How can a small helical protein hold a surface that is greasy in one patch, crowded with positive charge in the next, and little more than bare backbone in a third? That is the problem posed by 5-formyltetrahydrofolate cyclo-ligase from Bacillaceae, an enzyme of folate metabolism, faced here by a 66-residue minibinder. Every structure and every effect on binding below comes from a structure prediction model's scoring of the interface; nothing was measured.

Target sequence: MNKKLMRRQMTQDLRELDYLQYAHLSYQIGEQLYKTTDWENAETIGITVSRFPEVDTWSIIRMAWRQGKKVTIPKSDPLQKEMLFYQIESFLQMEKGYSDLYEPNTKETKLFLKQEIDLLIVPGLVFTKEGYRLGFGGGFYDRFLSDYHGNTVSLAFTKQIKEKIPTDYYDLPVQKIVTDSMLIDCLNKA

Starting design: MTEFEKEFEERNKEIAEYAPYAANYLYKLFKLYKEAAKKGEGEELEKEIKKELKAFLNGNDLEDIE

Computed backbone of the complex, before any changes:
Amino acid sequence: MNKKLMRRQMTQDLRELDYLQYAHLSYQIGEQLYKTTDWENAETIGITVSRFPEVDTWSIIRMAWRQGKKVTIPKSDPLQKEMLFYQIESFLQMEKGYSDLYEPNTKETKLFLKQEIDLLIVPGLVFTKEGYRLGFGGGFYDRFLSDYHGNTVSLAFTKQIKEKIPTDYYDLPVQKIVTDSMLIDCLNKA
Amino acid sequence: MTEFEKEFEERNKEIAEYAPYAANYLYKLFKLYKEAAKKGEGEELEKEIKKELKAFLNGNDLEDIE
Repeated sequence: MNKKLMRRQMTQDLRELDYLQYAHLSYQIGEQLYKTTDWENAETIGITVSRFPEVDTWSIIRMAWRQGKKVTIPKSDPLQKEMLFYQIESFLQMEKGYSDLYEPNTKETKLFLKQEIDLLIVPGLVFTKEGYRLGFGGGFYDRFLSDYHGNTVSLAFTKQIKEKIPTDYYDLPVQKIVTDSMLIDCLNKA
Repeated sequence: MTEFEKEFEERNKEIAEYAPYAANYLYKLFKLYKEAAKKGEGEELEKEIKKELKAFLNGNDLEDIE
């Protein structure tokens, strides 16, 4: 199955979640995340502001603030084809981009360096238990991860876990995946 | 609206269905193209956008793309 077809099929499958299922499963994922040492030890988190049918990160962002953690969210740079992360201290510091994506308003937010992010929540559409991802395209996280040395965790509904994804893909695997039912240690499965 | 601009809007809407982060990036690049085009300087950005669109849309449907 090629990447375009796999992206399309998974997106369709996820859109079939009704709101109650989506809300409950996202809650379970958040609860599992908060139990990890990766979360407990993180002072600064990099995370996307989710758009349905992605795992809901809005509640996770609020939890991070409640616990005194710094939250940084990405904004793409069209000239450099890279992602930069900016601290938000409220959702009011965001602006709506194309296709209902939220990004930081850079006039009101402070840029954080890659090295200042302790835990990166890495988005994806399909994952393997080995931590490889089929992303949302563009290769932004692949480039970001090439010299990122902090902890990486992906959030996924259980149905997003597949045995394999297309093989000519050279992304670095994430270290852990948190699902609605389990924690997957991608580097050394328990 | 030029033929290129019509094609971009149609194809980027399709990309946004399943790759919204890529669509958002491409839209920003398209806005830069439009500003440059007002000065007669849009050819390089148009070429780059066409390359990205082609790679993204056509590659996933062909044998050599994943």

On the target, one helix presents the positive K3, K4, R7, R8 and R15. Neighbouring strands offer Y98, L101, K81 and the acidic E103, while loops add P78, L79, F136 and the glycines G137 to G139. The binder meets them with three helices and a loop at the end of its chain. Each design alters the current lead, the best-ranked so far, and its replacements are carried forward only if it ranks better. Try to guess each answer before reading it.

What happens when the starting design, our first lead, takes Y21→D and L29→N, both on helix 2?

Prediction: computed binding goes up, so both replacements are carried forward. The binder's Y21 packs on the target's L101, P123 and F136 and hydrogen-bonds to E54; D21 keeps only F136, now with a backbone-to-backbone hydrogen bond. L29 packs on P78, which N29 hardly reaches. The end loop gains contacts with R7, G138 and G139, but the contacts alone don't settle why the trade pays.

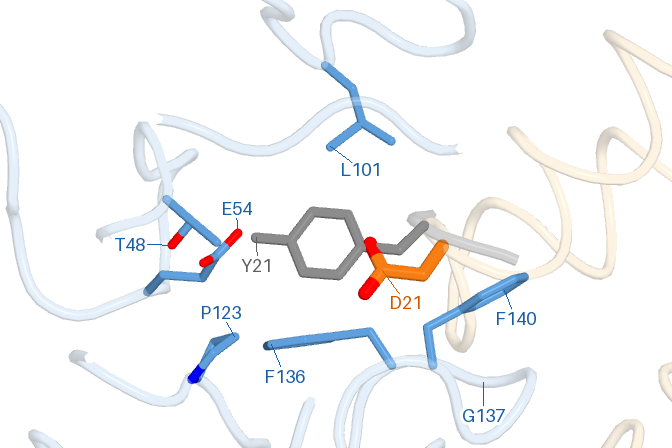
Y21→D, old side chain gray and new one orange, near the target's L101, P123 and F136 in blue. Here and below, any dashes link polar atoms that lie close in one sampled model; the text goes by what most predictions agree on, which may be fewer bonds.

What if helix 1 takes A16→L while helix 2 takes A23→I, K28→Q and L32→M?

Prediction: this design ranks far worse, and the current lead stays. The model finds no placement it trusts, so the new contacts can't be read. In the lead, A16 sits lightly by the target's Y98, A23 packs on Y98 and L32 on L79. K28 hydrogen-bonds to S76, packs on P78 and forms a salt bridge with E103. Uncharged glutamine cannot keep that salt bridge, which may be part of the loss.

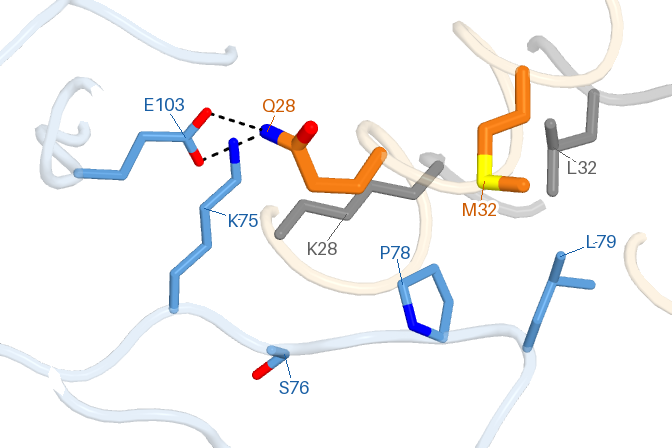
K28→Q and L32→M beside the target's S76, P78, L79 and E103.

How does the lead respond to A22→S and L32→F on helix 2, with L62→Q and E63→K in the end loop?

Prediction: computed binding goes down sharply, and nothing is carried forward. S22 still packs on the target's G137 and adds a hydrogen bond to its backbone, and F32 stays on L79. The end loop changes more: Q62 loses L62's packing on K81, F140 and R143, K63 swaps a salt bridge with R143 for ones with D142 and D171, and the binder's D61 lets go of G138 and G139. Putting a polar side chain where L62 packs is a likely contributor.

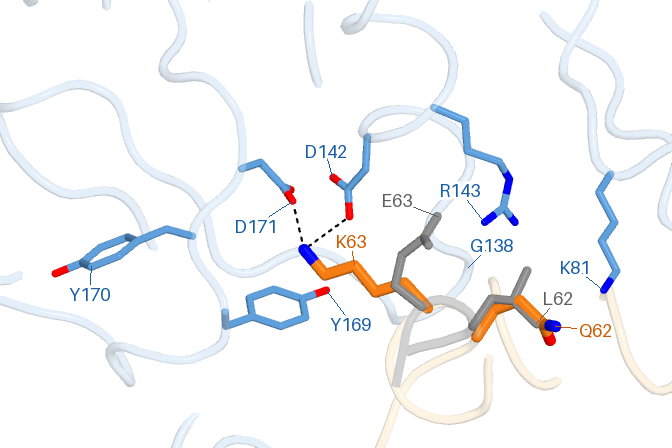
L62→Q and E63→K near the target's K81, D142, R143 and D171.

What do E17→Y on helix 1 and D61→G in the end loop do together?

Prediction: the design ranks worse, so the lead is unchanged. Y17 keeps the backbone hydrogen bond to the target's R15 and also packs on it. D61 holds salt bridges with K3 and R7; G61 keeps only a backbone hydrogen bond, to R8, and the whole pose shifts. Removing a negative charge beside a positive helix probably hurts.

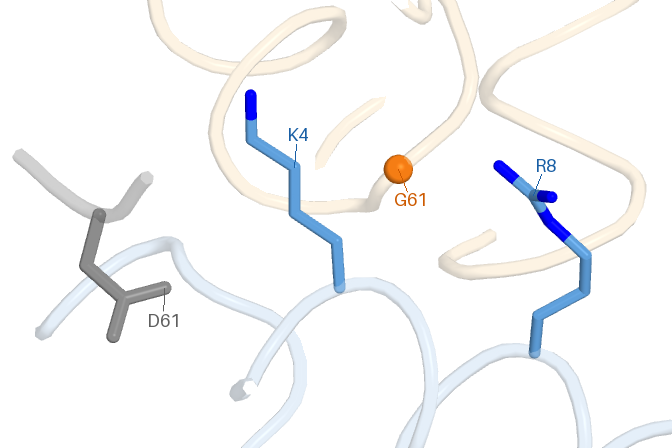
D61→G near the target's K4 and R8, with the old binder laid onto the new pose.

And K28→M on helix 2 with E63→N in the end loop?

Prediction: computed binding goes down, and the lead stands. M28 still packs on the target's S76 and P78 but gives up the hydrogen bonds to S76 and the salt bridge with E103. N63 replaces a salt bridge with R143 by a hydrogen bond and stays packed on Y170. Methionine has no charge to offer E103, a plausible reason for at least part of the drop.

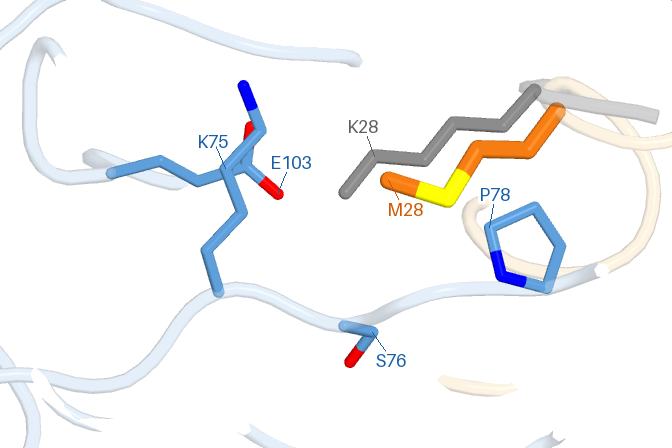
K28→M beside the target's S76, P78 and E103.

What follows from N12→Q on helix 1 and Y25→I on helix 2?

Prediction: this one ranks far worse and is set aside. Q12 packs on the target's Y98 just as N12 does. I25 keeps P78 and F140 and reaches G138, but loses Y25's packing on K81, and the binder's E52 also drops its salt bridge with K81. The missing aromatic ring at 25 may matter most, though the two replacements aren't separated.

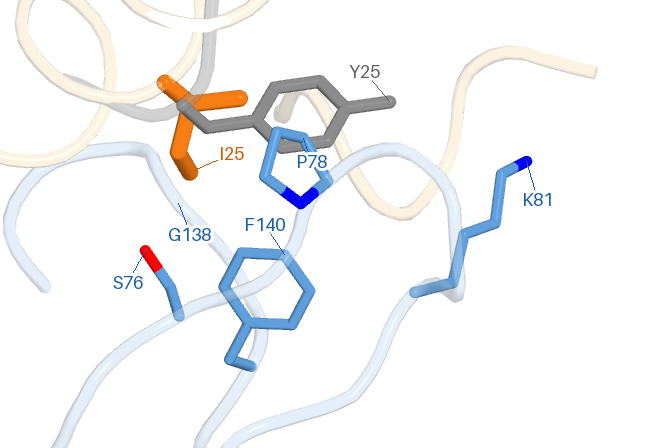
Y25→I near the target's P78, K81, G138 and F140.

Now four at once: N12→L on helix 1, P20→G at the start of helix 2, E52→L on helix 3 and E63→A in the end loop. Which way does the ranking move?

Prediction: it ranks better, and all four replacements join the lead. L12 packs on the target's Y98, as N12 does. G20 hardly meets R51, L101 and F136, where P20 packs, and L52 gives up the salt bridge with K81. A63 loses the salt bridge with R143 but makes backbone hydrogen bonds with G138 and R143 and packs on G139 and F140. A greasy residue against aromatic Y98 may help, but no single replacement can claim the gain.

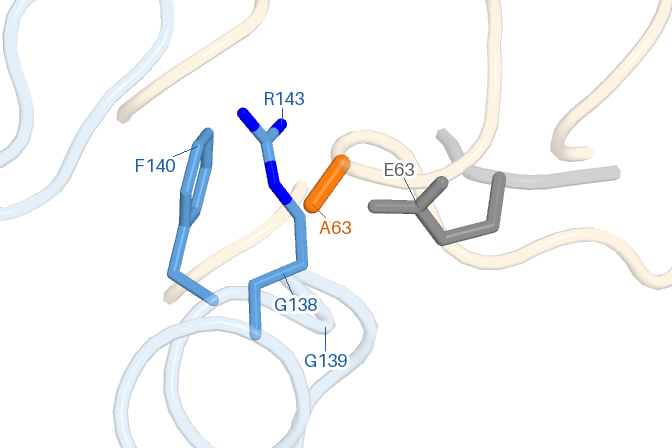
E63→A near the target's G138, G139, F140 and R143, with the old binder laid onto the new pose.

What if helix 2 takes N24→Q and N29→L, the second restoring the starting residue?

Prediction: computed binding goes up again, and both are carried forward. L29 packs on the target's P78 and L79, where N29 hardly touches P78. Q24 gives up N24's hydrogen bond to E103, but packs on G97 and L101 and hydrogen-bonds to the backbone of Y98 and L101. Leucine's greasy side chain suits the P78 and L79 patch, a likely share of the gain.

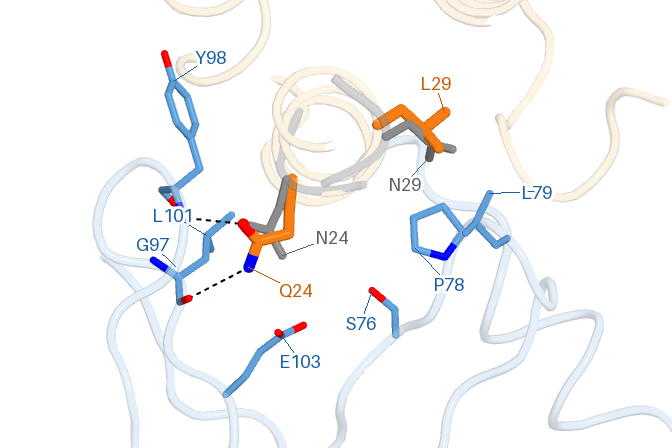
N24→Q and N29→L near the target's P78, L79, G97, Y98, L101 and E103.

Does the lead notice E10→K on helix 1 and I65→V in the end loop?

Prediction: hardly; the design ranks about the same, and the lead is kept. Neither E10 nor K10 has a steady target contact, and V65 keeps the backbone hydrogen bond to the target's K81. Since that bond doesn't depend on the side chain, little change is unsurprising.

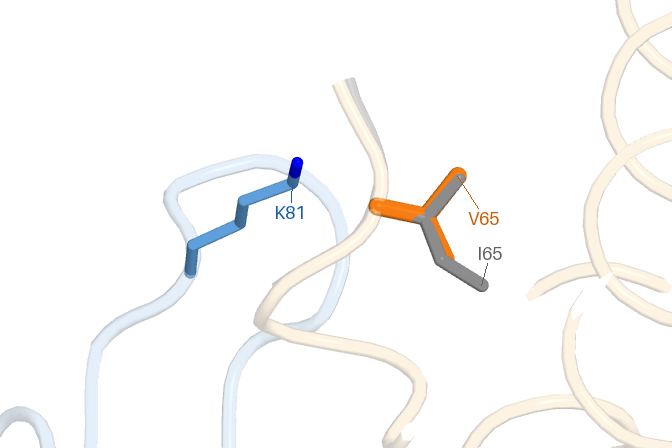
I65→V beside the target's K81.

What about E9→I on helix 1 and E48→K on helix 3?

Prediction: computed binding goes down a long way, with no dependable pose, and the lead remains. Neither E9 nor E48 has a steady contact with the target, so the contacts don't explain the fall.

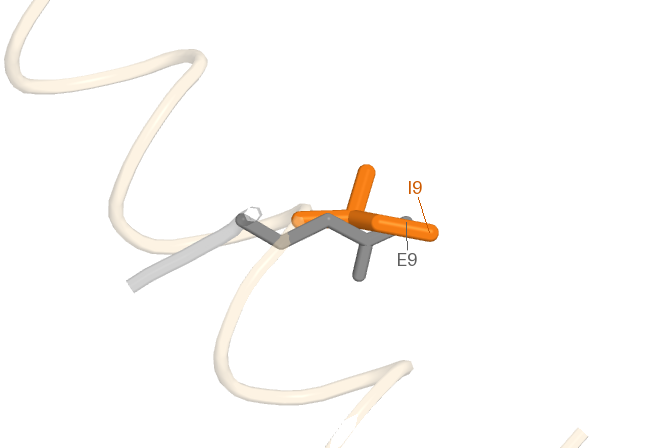
E9→I, laid onto the earlier design's pose, with no target residue close enough to be drawn.

Next come L12→N on helix 1, A19→E in the loop between helices 1 and 2, and D21→Y and Q24→F on helix 2. Better or worse?

Prediction: worse, so none is carried forward. N12 gains a hydrogen bond to the target's Y98, E19 gains salt bridges with K4 and R7, Y21 packs on L101, P123 and F136, and F24 spreads over G97, Y98, L101 and E103. Against that, the binder's E14 loses its salt bridge with R8, and Y18 leaves K4 and R7. The local gains may not repay those losses.

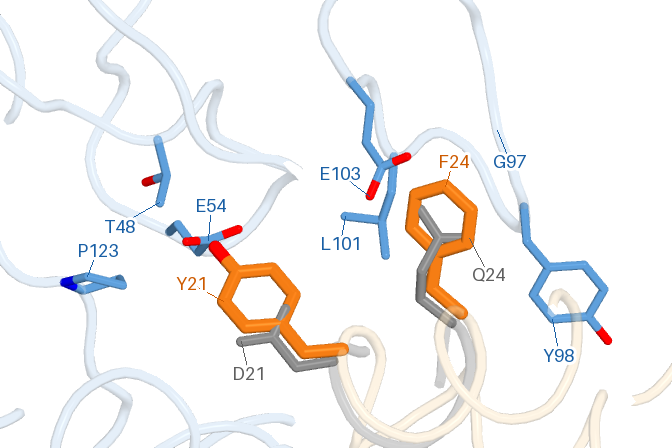
D21→Y and Q24→F near the target's G97, Y98, L101, E103 and P123.

How does the lead fare with Y18→L on helix 1, A19→I in the loop after it, Y25→L on helix 2 and A63→P in the end loop?

Prediction: it ranks far worse, the pose is not reliable, and the lead holds. In the lead, Y18 packs on the target's K4, R7 and R8, A19 on F136, and Y25 on P78 and F140, while A63 makes backbone hydrogen bonds with G138 and R143. Proline's backbone can form fewer hydrogen bonds, so it may be a poor fit at 63, but the loss can't be assigned to one replacement.

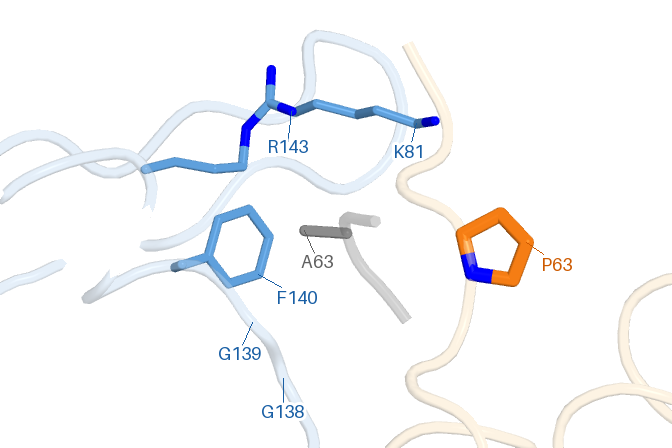
A63→P, laid onto the earlier design's pose, near the target's G138, G139, F140 and R143.

What do two leucines do, A19→L between helices 1 and 2 and E66→L at the chain's end?

Prediction: computed binding drops steeply, leaving the lead in place. Both leucines gain contacts: L19 adds the target's R7 to F136, and L66 packs on K81. Elsewhere the binder's Y18 leaves K4, A23 leaves Y98 and L29 leaves L79. The bulkier side chain at 19 may disturb its neighbours.

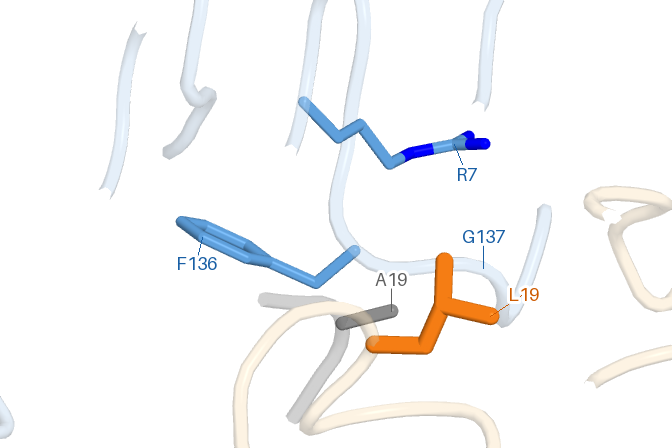
A19→L near the target's R7, F136 and G137.

On helix 3, what do E44→K and L57→D change?

Prediction: the ranking stays about level, so the lead is retained. K44, like E44, has no steady target contact. D57 forms a salt bridge with the target's K4, which L57 hardly touches, yet the binder's R11 now sits close to K4 as well, and that like charge may offset the gain.

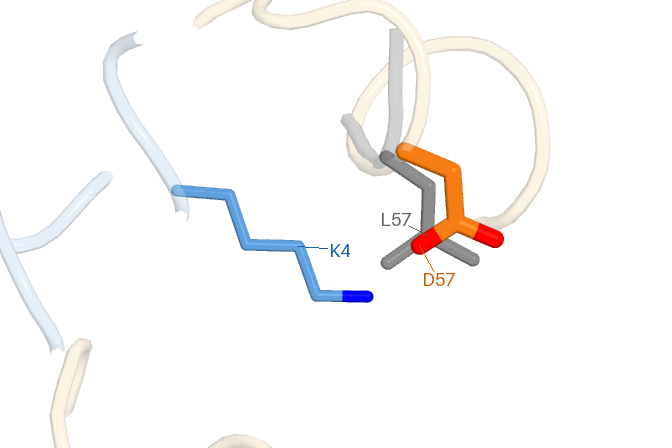
L57→D beside the target's K4.

What comes of Y18→S on helix 1, D21→Y and L29→V on helix 2, and I65→V in the end loop?

Prediction: this design ranks far worse and is not carried forward. S18 packs on the target's R7 and T11 but loses K4 and R8. Y21 regains L101 and P123 and keeps its backbone bond with F136, while V29 hardly touches P78 and V65 hardly touches K81. Smaller side chains at 18 and 29 cover less of the target, a probable part of the loss.

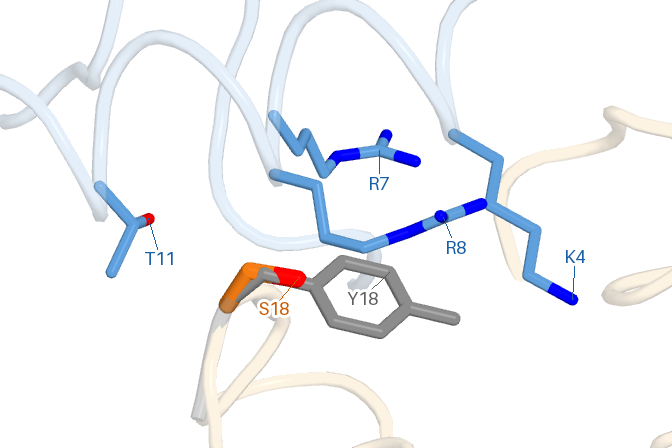
Y18→S near the target's K4, R7, R8 and T11.

And the gentle pair in the end loop, I65→V with E66→D?

Prediction: no real change in rank, so the lead stays. V65 keeps the backbone hydrogen bond to the target's K81, and D66, like E66, only grazes K81. Both replacements preserve the character of the side chain, which fits the flat result.

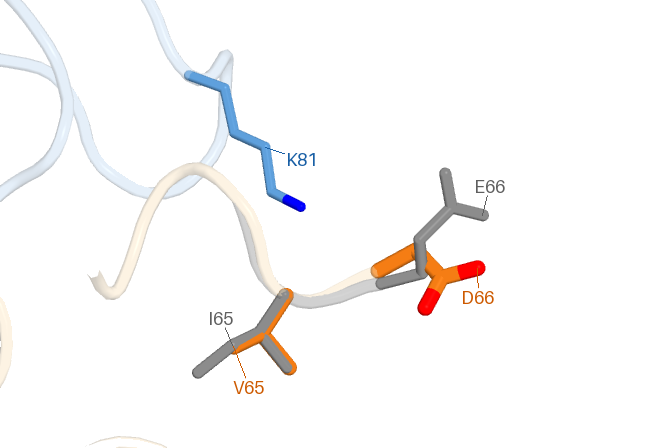
I65→V and E66→D beside the target's K81.

Finally, what do E14→Q on helix 1 and L62→S in the end loop do?

Prediction: computed binding falls heavily, and the lead is unchanged. Q14 loses the salt bridge with the target's R8. S62 gives up the backbone pairing with G137 for hydrogen bonds to R143 and the backbone of G138, and the binder's D61 stops packing on G139. Losing the negative charge opposite R8 is a likely factor, though L62 changes too.

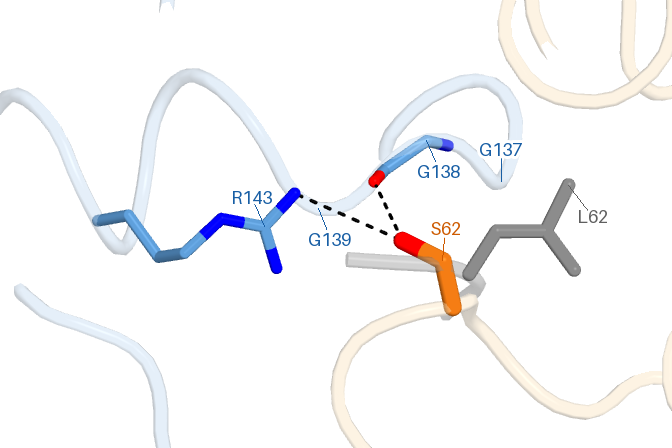
L62→S near the target's G137, G138, G139 and R143.

The overall best is therefore the lead that gained Q24 and L29. It is predicted to bind far better than the start, with a confident modelled interface, and differs from it by L12, G20, D21, Q24, L52 and A63.

Final design: MTEFEKEFEERLKEIAEYAGDAAQYLYKLFKLYKEAAKKGEGEELEKEIKKLLKAFLNGNDLADIE

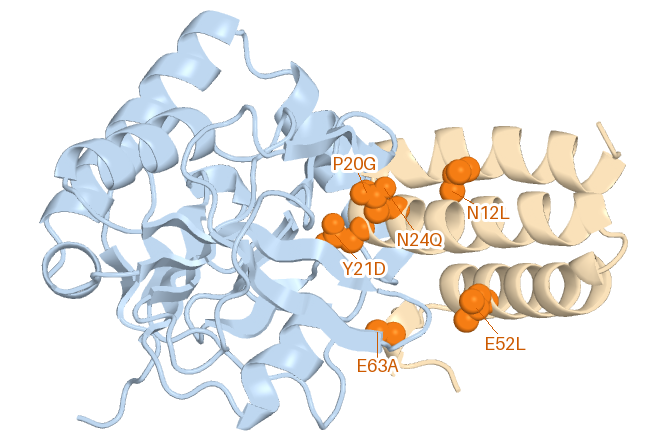
The whole final complex, target pale blue and binder pale orange, with side chains that differ from the start as orange spheres.

What does this target want from a binder? Against its positive helix, the predictions favor acids at binder positions 14 and 61 and a tyrosine at 18. Against Y98 they favor leucine at 12 and small alanines at 16 and 23. Position 28 wants a lysine, which reaches both S76 and E103; glutamine and methionine there both come with losses. Tyrosine at 25 and leucines at 29 and 32 suit the patch around P78, L79 and F140. Near F136, alanine at 19 outranks every larger residue tried, and aspartate at 21 outranks tyrosine, for reasons the contacts leave open. Along the glycine loop, leucine at 62 and alanine at 63 go with good backbone pairing, while position 65 tolerates valine in two designs of three. Avoid polar residues at 62, bulk at 19, and trading away the charges at 14, 28 or 61. Most of these replacements were tried in company, so each lesson is a leaning, not a proof.